Designing a minibinder against ExbD/TolR

The surface our binder covers on the bacterial transport protein ExbD/TolR runs along one helix, through the following loop and strand, and out toward the end of the chain. The binder, 94 residues long, lays its third and fourth helices across it.

The target sequence is: MVTLVVDFDNSLTWNGQPINGEADLQAHLREIASGPEASRPEFHLQPNRLADYKTVIHVMADAQRLGVTKLVIVGQEQFADGK

The starting binder, our first reference, is: DEKIRKILIELIKVAIESDDDDDDSEETKEKVKKIFKENFKISEEFKELLDEFTDVAVESLKRFKKEAGKNEEAKEEILDLLYQFLKVAFLMQN

Backbone model:
């Protein structure tokens, strides 16, 4: 299982480590999408309640384009209530 | 959730009606954009993201067609992903 946190300042943290830009994000996404289908991890997107919708949607679009299929938004009730 | 499911069904209809040659055509993209415009209120923020939503939907529908009849688990995961995108789009409208 992989958790990507979108923080209040829209910085990204991949399993507790900072993501440094778009190329880094895409490299991580490609890696989890390239394994055998049965062993691909669930990708959990965890937006902070103050995270920007633009950033959240951009991450989801990148994940989809790069072949991530097991995407789940974690804590979306808090995200919805914060808006 | 009824509205989201209706939209999902309309998107699937677009995928079923398109040939493999038309999967990522401008015609397919325009059909998907029309579905979004008819079912969501267009804000300034939504306009900025409409192209990304369209690209996600088109790519998801392409994968759905590819997996149809072959891999039920992958098909279900693709539909679940589309549902999550539509949910985010709905939340943006307020």
């Amino acid at each position: 299982m992989v958790t990507l946190v979108v923080d209040f300042d829209n910085s990204l943290t991949w399993n507790g480590q900072p993501i440094n830009g778009e190329a880094d994000l895409q490299a991580h996404l490609r890696e989890i999408a390239s394994g055998p289908e049965a062993s691909r991890p669930e990708f959990h997107l965890q937006p902070n309640r103050l995270a920007d919708y633009k950033t959240v949607i951009h991450v989801m679009a990148d994940a989809q384009r790069l072949g991530v299929t097991k995407l789940v938004i974690v804590g979306q009730e808090q995200f919805a209530d914060g808006k | 959730d009824e509205k989201i499911r209706k939209i999902l069904i309309e998107l699937i209809k677009v995928a079923i009606e398109s040939d493999d040659d038309d999967d990522d055509s401008e015609e397919t993209k325009e059909k998907v954009k029309k579905i979004f415009k008819e079912n969501f209120k267009i804000s300034e923020e939504f306009k900025e993201l409409l192209d990304e939503f369209t690209d996600v939907a088109v790519e998801s529908l392409k994968r759905f067609k590819k997996e149809a009849g072959k891999n039920e688990e992958a098909k279900e995961e693709i539909l679940d992903l589309l549902y999550q995108f539509l949910k985010v789009a709905f939340l943006m409208q307020n």

Every structure here is predicted, and every outcome comes from comparing computed interfaces, with nothing measured. Swaps are always in the binder, and each variant is compared with the reference, the best design so far.

We begin with valine in place of Glu48, glutamine in place of Glu59 and alanine in place of Val88. This variant ranks worse. In the reference, Glu48 forms a salt bridge with target Lys54, Glu59 leans on target Gln64, and Val88 meets target Ile57, Met60 and Ile73. Losing a charge pair and hydrophobic bulk could both hurt, but the variant cannot be placed reliably on the target.

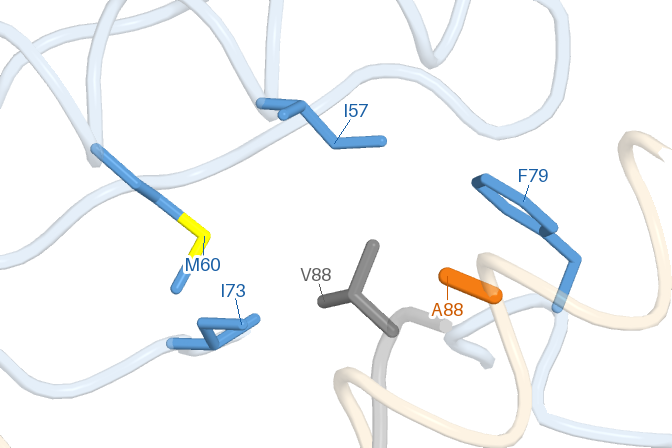
Alanine in place of Val88 near target Ile57, Met60 and Ile73, with the old side chain gray, the new one orange and target residues blue. Only one of the repeated predictions is pictured each time, with dashes for its possible hydrogen bonds; only those that persist from model to model count as bonds in the text.

Phenylalanine in place of Leu81 is predicted to strengthen binding greatly. From the fourth helix, leucine touches target Gln64 and Leu71; the ring keeps these and reaches Met60 too. Nearby, binder Gln84 gains hydrogen bonds to the backbone of target Leu71 and Ile73, though some contacts elsewhere go. The larger, flat side chain probably fills the space between the target's helix and strand better. This becomes the reference.

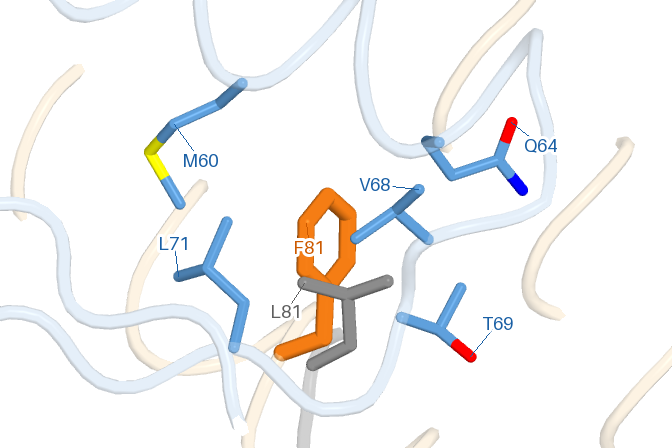
Phenylalanine in place of Leu81, with target Met60, Gln64 and Leu71.

With methionine in place of Leu91, the ranking is about the same. Either hydrophobic side chain rests against target Tyr53 and Phe79, and the reference keeps leucine.

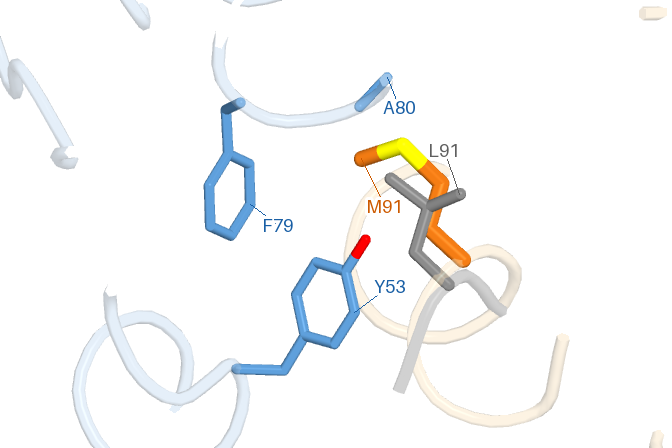
Methionine in place of Leu91, with target Tyr53, Phe79 and Ala80.

Now take tryptophan in place of Phe53, serine in place of Glu59 and methionine in place of Phe81. Predicted binding diminishes sharply. Tryptophan still meets target Ile57, but serine only grazes target Gln64, methionine misses target Met60, and binder Gln84 loses its hydrogen bonds to the strand. Giving up the ring at 81 is a likely contributor, though the swaps cannot be separated.

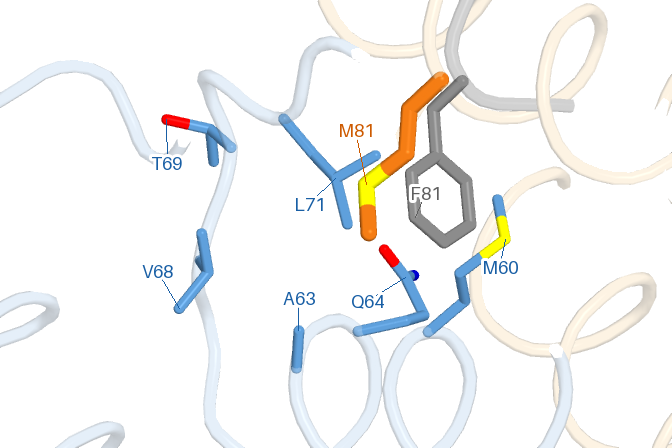
Methionine in place of Phe81, with target Met60, Gln64 and Leu71.

A variant with glutamine in place of Val56, leucine in place of Phe81 and tyrosine in place of Leu91 ranks far worse. There is no dependable complex to inspect. It does undo the favorable swap at 81, and puts a polar group where valine lay against target Ala61.

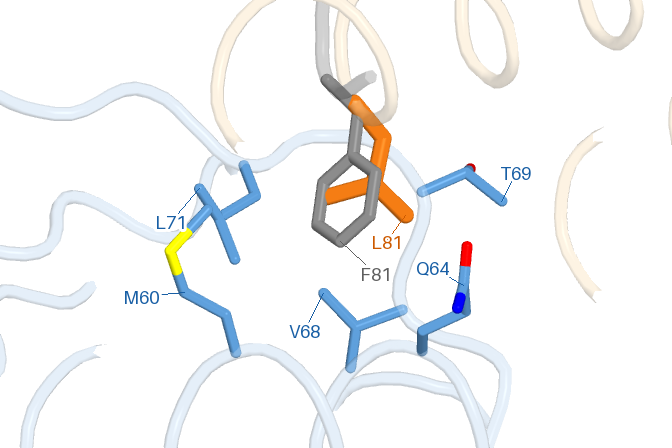
Leucine in place of Phe81, with target Met60, Gln64 and Leu71.

Together, tyrosine in place of Arg63, tryptophan in place of Gln84 and phenylalanine in place of Leu91 are predicted to weaken binding. Tyrosine loses arginine's hydrogen bond to the backbone of target Gln64. Tryptophan lies against target Ile73 and Phe79 without glutamine's bonds to the strand, and position 91 leaves target Tyr53 for Gln78. The added rings may not repay the lost polar contacts.

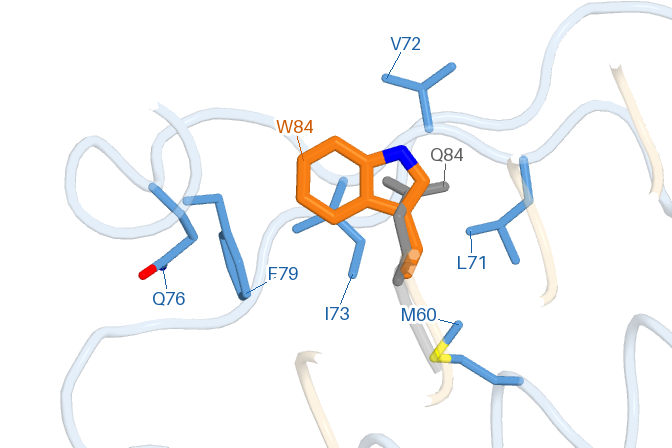
Tryptophan in place of Gln84, with target Leu71, Ile73 and Phe79.

Leucine in place of Ala74 leaves predicted binding essentially unchanged. The longer side chain reaches Thr69 in the target's loop, while binder Leu91 loses target Phe79. An added contact need not be a net gain, and the reference stands.

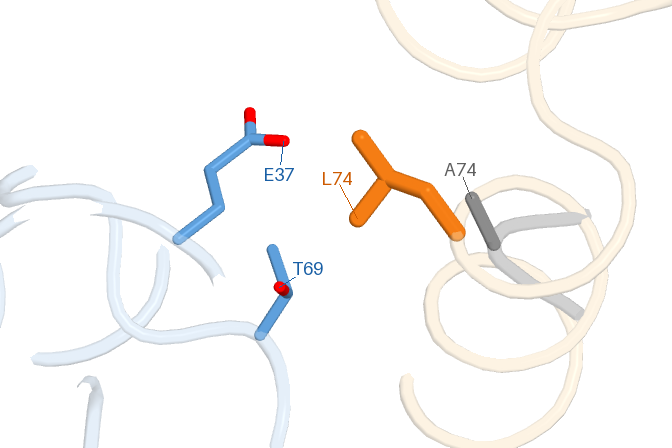
Leucine in place of Ala74, with target Glu37 and Thr69.

Next come isoleucine in place of Phe53, glutamine in place of Phe81 and aspartate in place of Phe85, which rank far worse. Between them, the original rings cover target Ile57, Met60 and Leu71. The variant's placement is uncertain, but burying an amide and a negative charge against such a greasy patch would be expected to be costly.

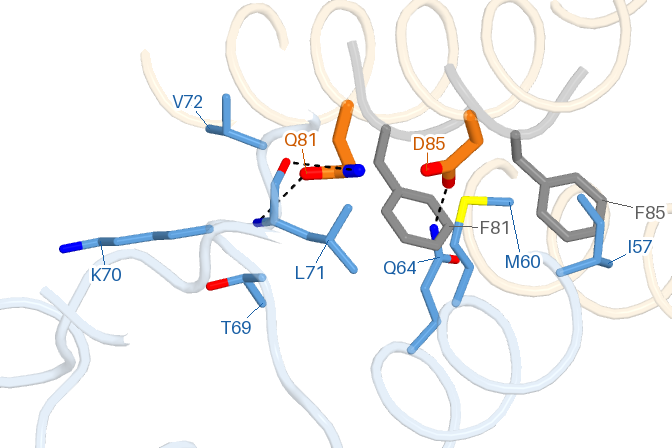
Glutamine in place of Phe81 and aspartate in place of Phe85, with target Ile57, Met60 and Leu71.

Glutamine in place of Arg63 ranks level with the reference. The hydrogen bond from 63 to the backbone of target Gln64 disappears, while binder Val56 gains a backbone hydrogen bond with that same residue. Arginine's bond seems dispensable or readily offset.

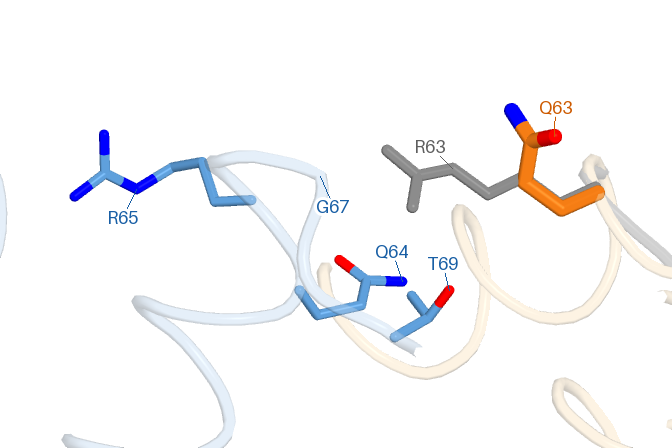
Glutamine in place of Arg63, with target Gln64 and Gly67.

With leucine in place of Phe85, isoleucine in place of Leu91 and phenylalanine in place of Met92, the ranking hardly moves. Leu85 keeps target Met60 but loses Ile57, Ile91 trades target Tyr53 for Gln76, and Phe92 stays on target Tyr53. This region appears to tolerate some reshuffling of hydrophobic side chains, but none of these swaps is kept.

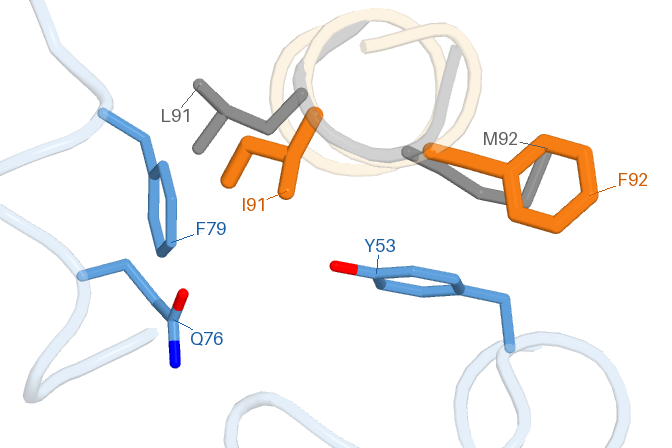
Isoleucine in place of Leu91 and phenylalanine in place of Met92 near target Tyr53, Gln76 and Phe79, with the old binder laid onto the new pose.

Phenylalanine in place of Glu77 makes little difference to predicted binding. Acid and ring alike lie against target Lys70, which suggests that an opposite charge is not essential there.

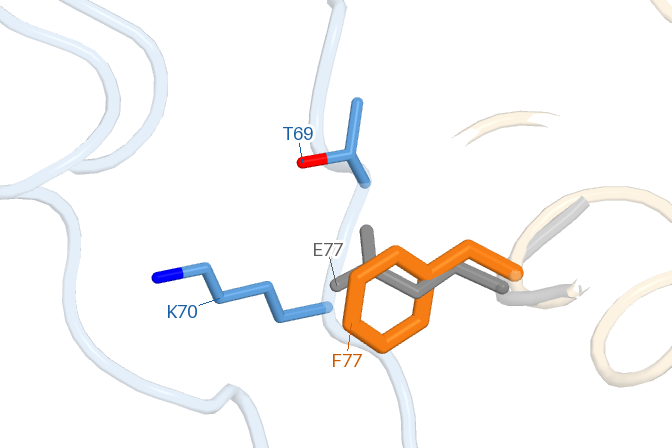
Phenylalanine in place of Glu77, with target Thr69 and Lys70.

Now take glycine in place of Glu59, tyrosine in place of Val88 and methionine in place of Leu91. This variant ranks better. Where valine touched the target's Val56, Ile57 and Met60, tyrosine also reaches its Tyr53 and Ile73. Binder Glu45 and Leu49 settle onto target Tyr53 as well. Gly59 and Met91 scarcely reach the target, and binder Phe81 gives up target Met60. Tyrosine's span from helix to strand is a plausible explanation, though it is never tested alone. All three swaps enter the reference.

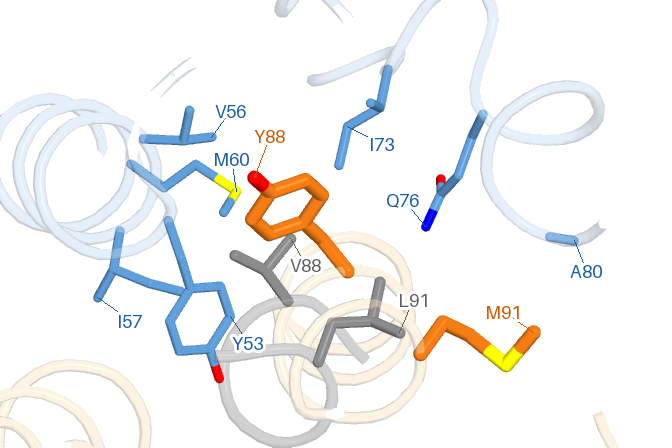
Tyrosine in place of Val88 and methionine in place of Leu91, with target Tyr53, Ile57, Met60, Ile73 and Ala80.

Threonine in place of Phe53, lysine in place of Arg63 and leucine in place of Phe85 are predicted to diminish binding. Threonine forms a hydrogen bond with target Tyr53, and lysine preserves the bond to the backbone of target Gln64. However, binder positions 49, 53 and 85 all lose their packing against target Ile57. Uncovering that hydrophobic side chain may outweigh the polar gains.

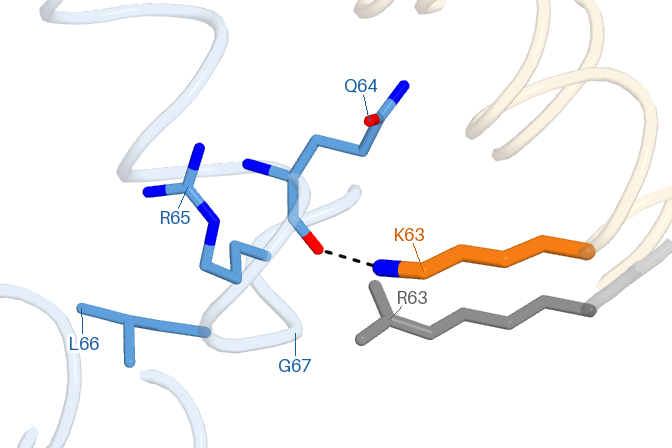
Lysine in place of Arg63, with target Gln64 and Gly67.

Phenylalanine in place of Leu49 ranks far worse. This third-helix position still touches target Tyr53, Lys54 and Ile57, yet binder Phe81, some way off, loses target Ala63, Val68 and Thr69. Perhaps the ring is too bulky here and tilts the binder away from the loop. The same exchange that helps at 81 hurts at 49.

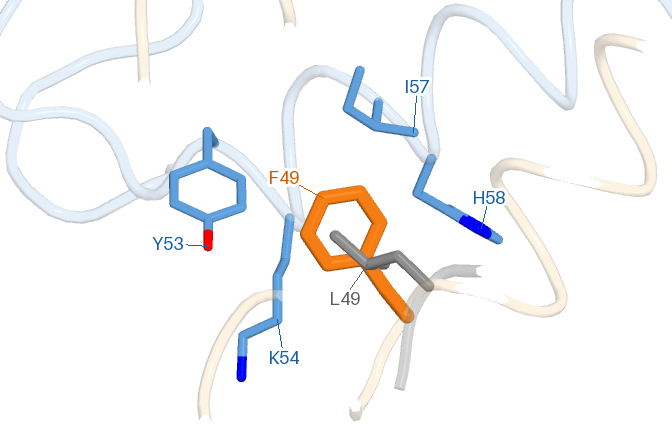
Phenylalanine in place of Leu49, with target Tyr53, Lys54 and Ile57.

Isoleucine in place of Val56, leucine in place of Ala74 and leucine in place of Lys87 are predicted to boost binding. Ile56 retains target Ala61 and Gln64, Leu74 settles against target Glu37 and Thr69, and position 87 moves from target Gln76 to the hydrophobic Phe79 and Ala80. Binder Phe53 also gains target Tyr53. Broader nonpolar coverage may be the reason. Leu74 alone was neutral in an earlier reference, and no single swap can take the credit. This variant becomes the reference.

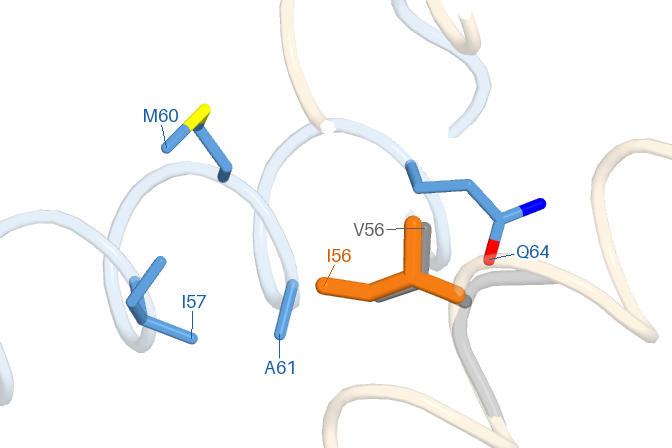
Isoleucine in place of binder Val56, with target Ile57, Met60, Ala61 and Gln64.

On its own, lysine in place of Arg63 ranks about the same. The hydrogen bond shifts along the target's backbone from Gly67 to Gln64, and either long, flexible donor seems adequate. Arginine stays.

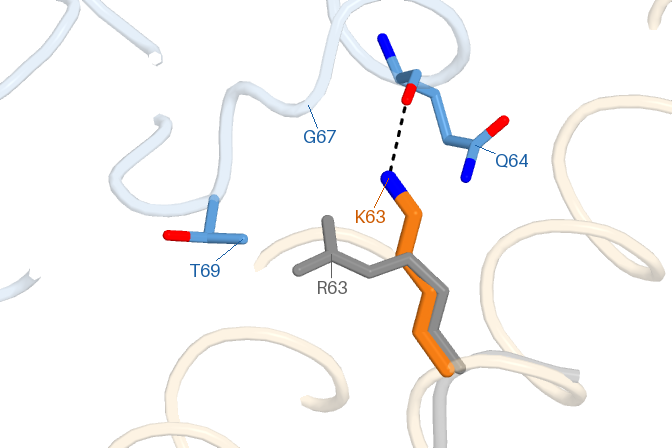
Lysine in place of Arg63, with target Gln64, Gly67 and Thr69.

With glycine in place of Asp19, methionine in place of Phe46 and threonine in place of Phe53, predicted binding weakens. Position 19, in a loop, has no lasting target contact either way. Met46 reaches target Tyr53, but threonine leaves that residue and only brushes target Ile57. The lost ring at 53 could matter, although the other swaps may contribute.

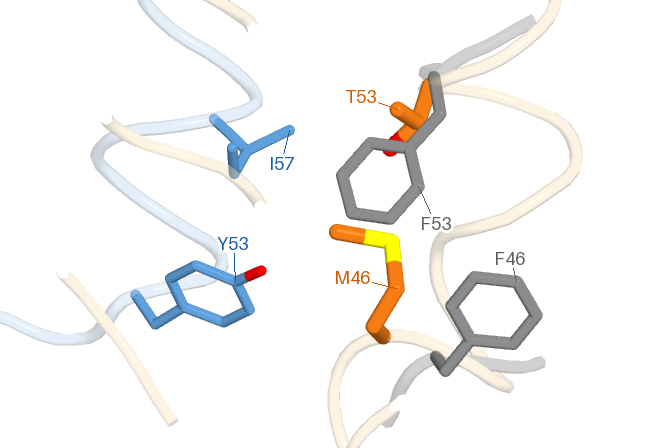
Threonine in place of Phe53 and methionine in place of Phe46, with target Tyr53 and Ile57.

Methionine in place of Phe46, by itself, ranks worse. Neither side chain touches the target consistently, but amid other shifts, binder Phe53 and Ala89 lose their contacts with target Tyr53. Phe46 may brace the interface from within the binder. So we cannot pin the previous result on threonine alone.

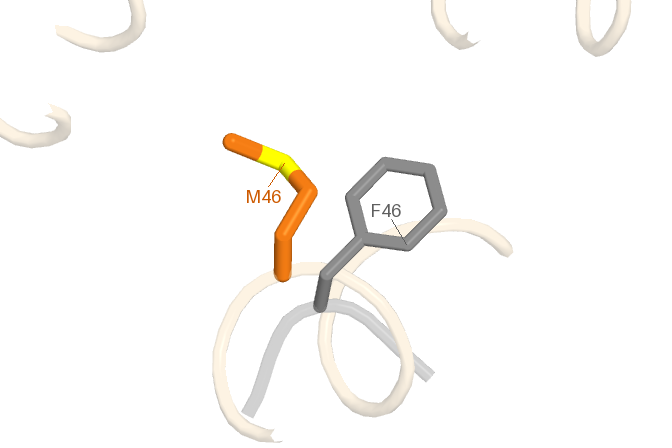
Methionine in place of Phe46, with no target residue close enough to draw.

Isoleucine in place of Glu45 brings no clear change in rank. It keeps target Tyr53 and adds Lys54, while binder Phe85 loses target Ile57. These shifts may cancel, and the swap is not carried forward.

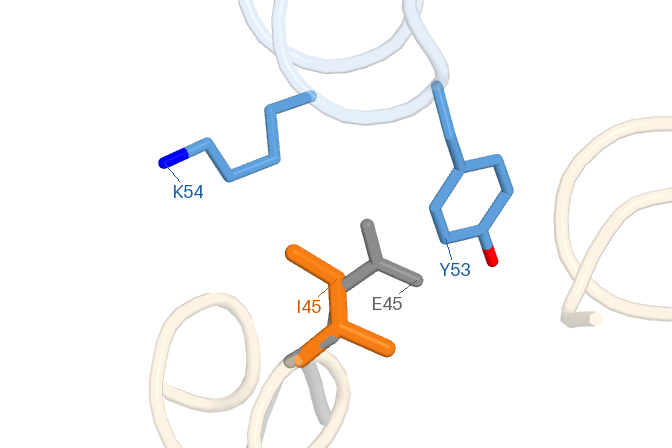
Isoleucine in place of Glu45, with target Tyr53 and Lys54.

The best design overall therefore carries Ile56, Gly59, Leu74, Phe81, Leu87, Tyr88 and Met91. It ranks far better than the start, and its interface is predicted with confidence.

Its sequence is: DEKIRKILIELIKVAIESDDDDDDSEETKEKVKKIFKENFKISEEFKELLDEFTDIAVGSLKRFKKEAGKNEELKEEILDFLYQFLLYAFMMQN

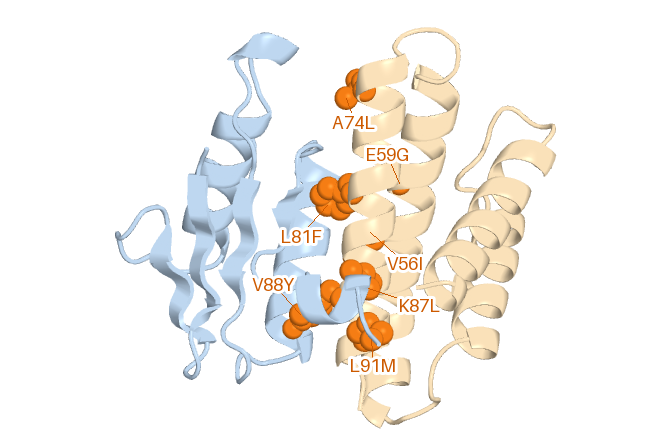
The whole final complex, with the target pale blue, the binder pale orange and side chains that differ from the start as orange spheres.

What does this target want from a binder? The predictions favor well-fitted hydrophobic cover over its Tyr53, Ile57, Met60, Leu71 and Ile73. On the binder, the clearest preference is phenylalanine at 81, where the target's helix, loop and strand meet. Tyrosine at 88, isoleucine at 56 and leucine at 87 belong to favored combinations. Leucine suits 49, phenylalanine suits the supporting position 46, and the best design keeps rings at 53 and 85 over target Ile57, with glutamine at 84 against the strand. Binder positions 45, 63, 74, 77 and 91 tolerate the single swaps tried.

The predictions argue against a ring at binder position 49 and against giving up the rings at 46 and 81. Less directly, since the evidence comes from combined swaps, they discourage polar side chains at 53 and 85 and a very small one at 88.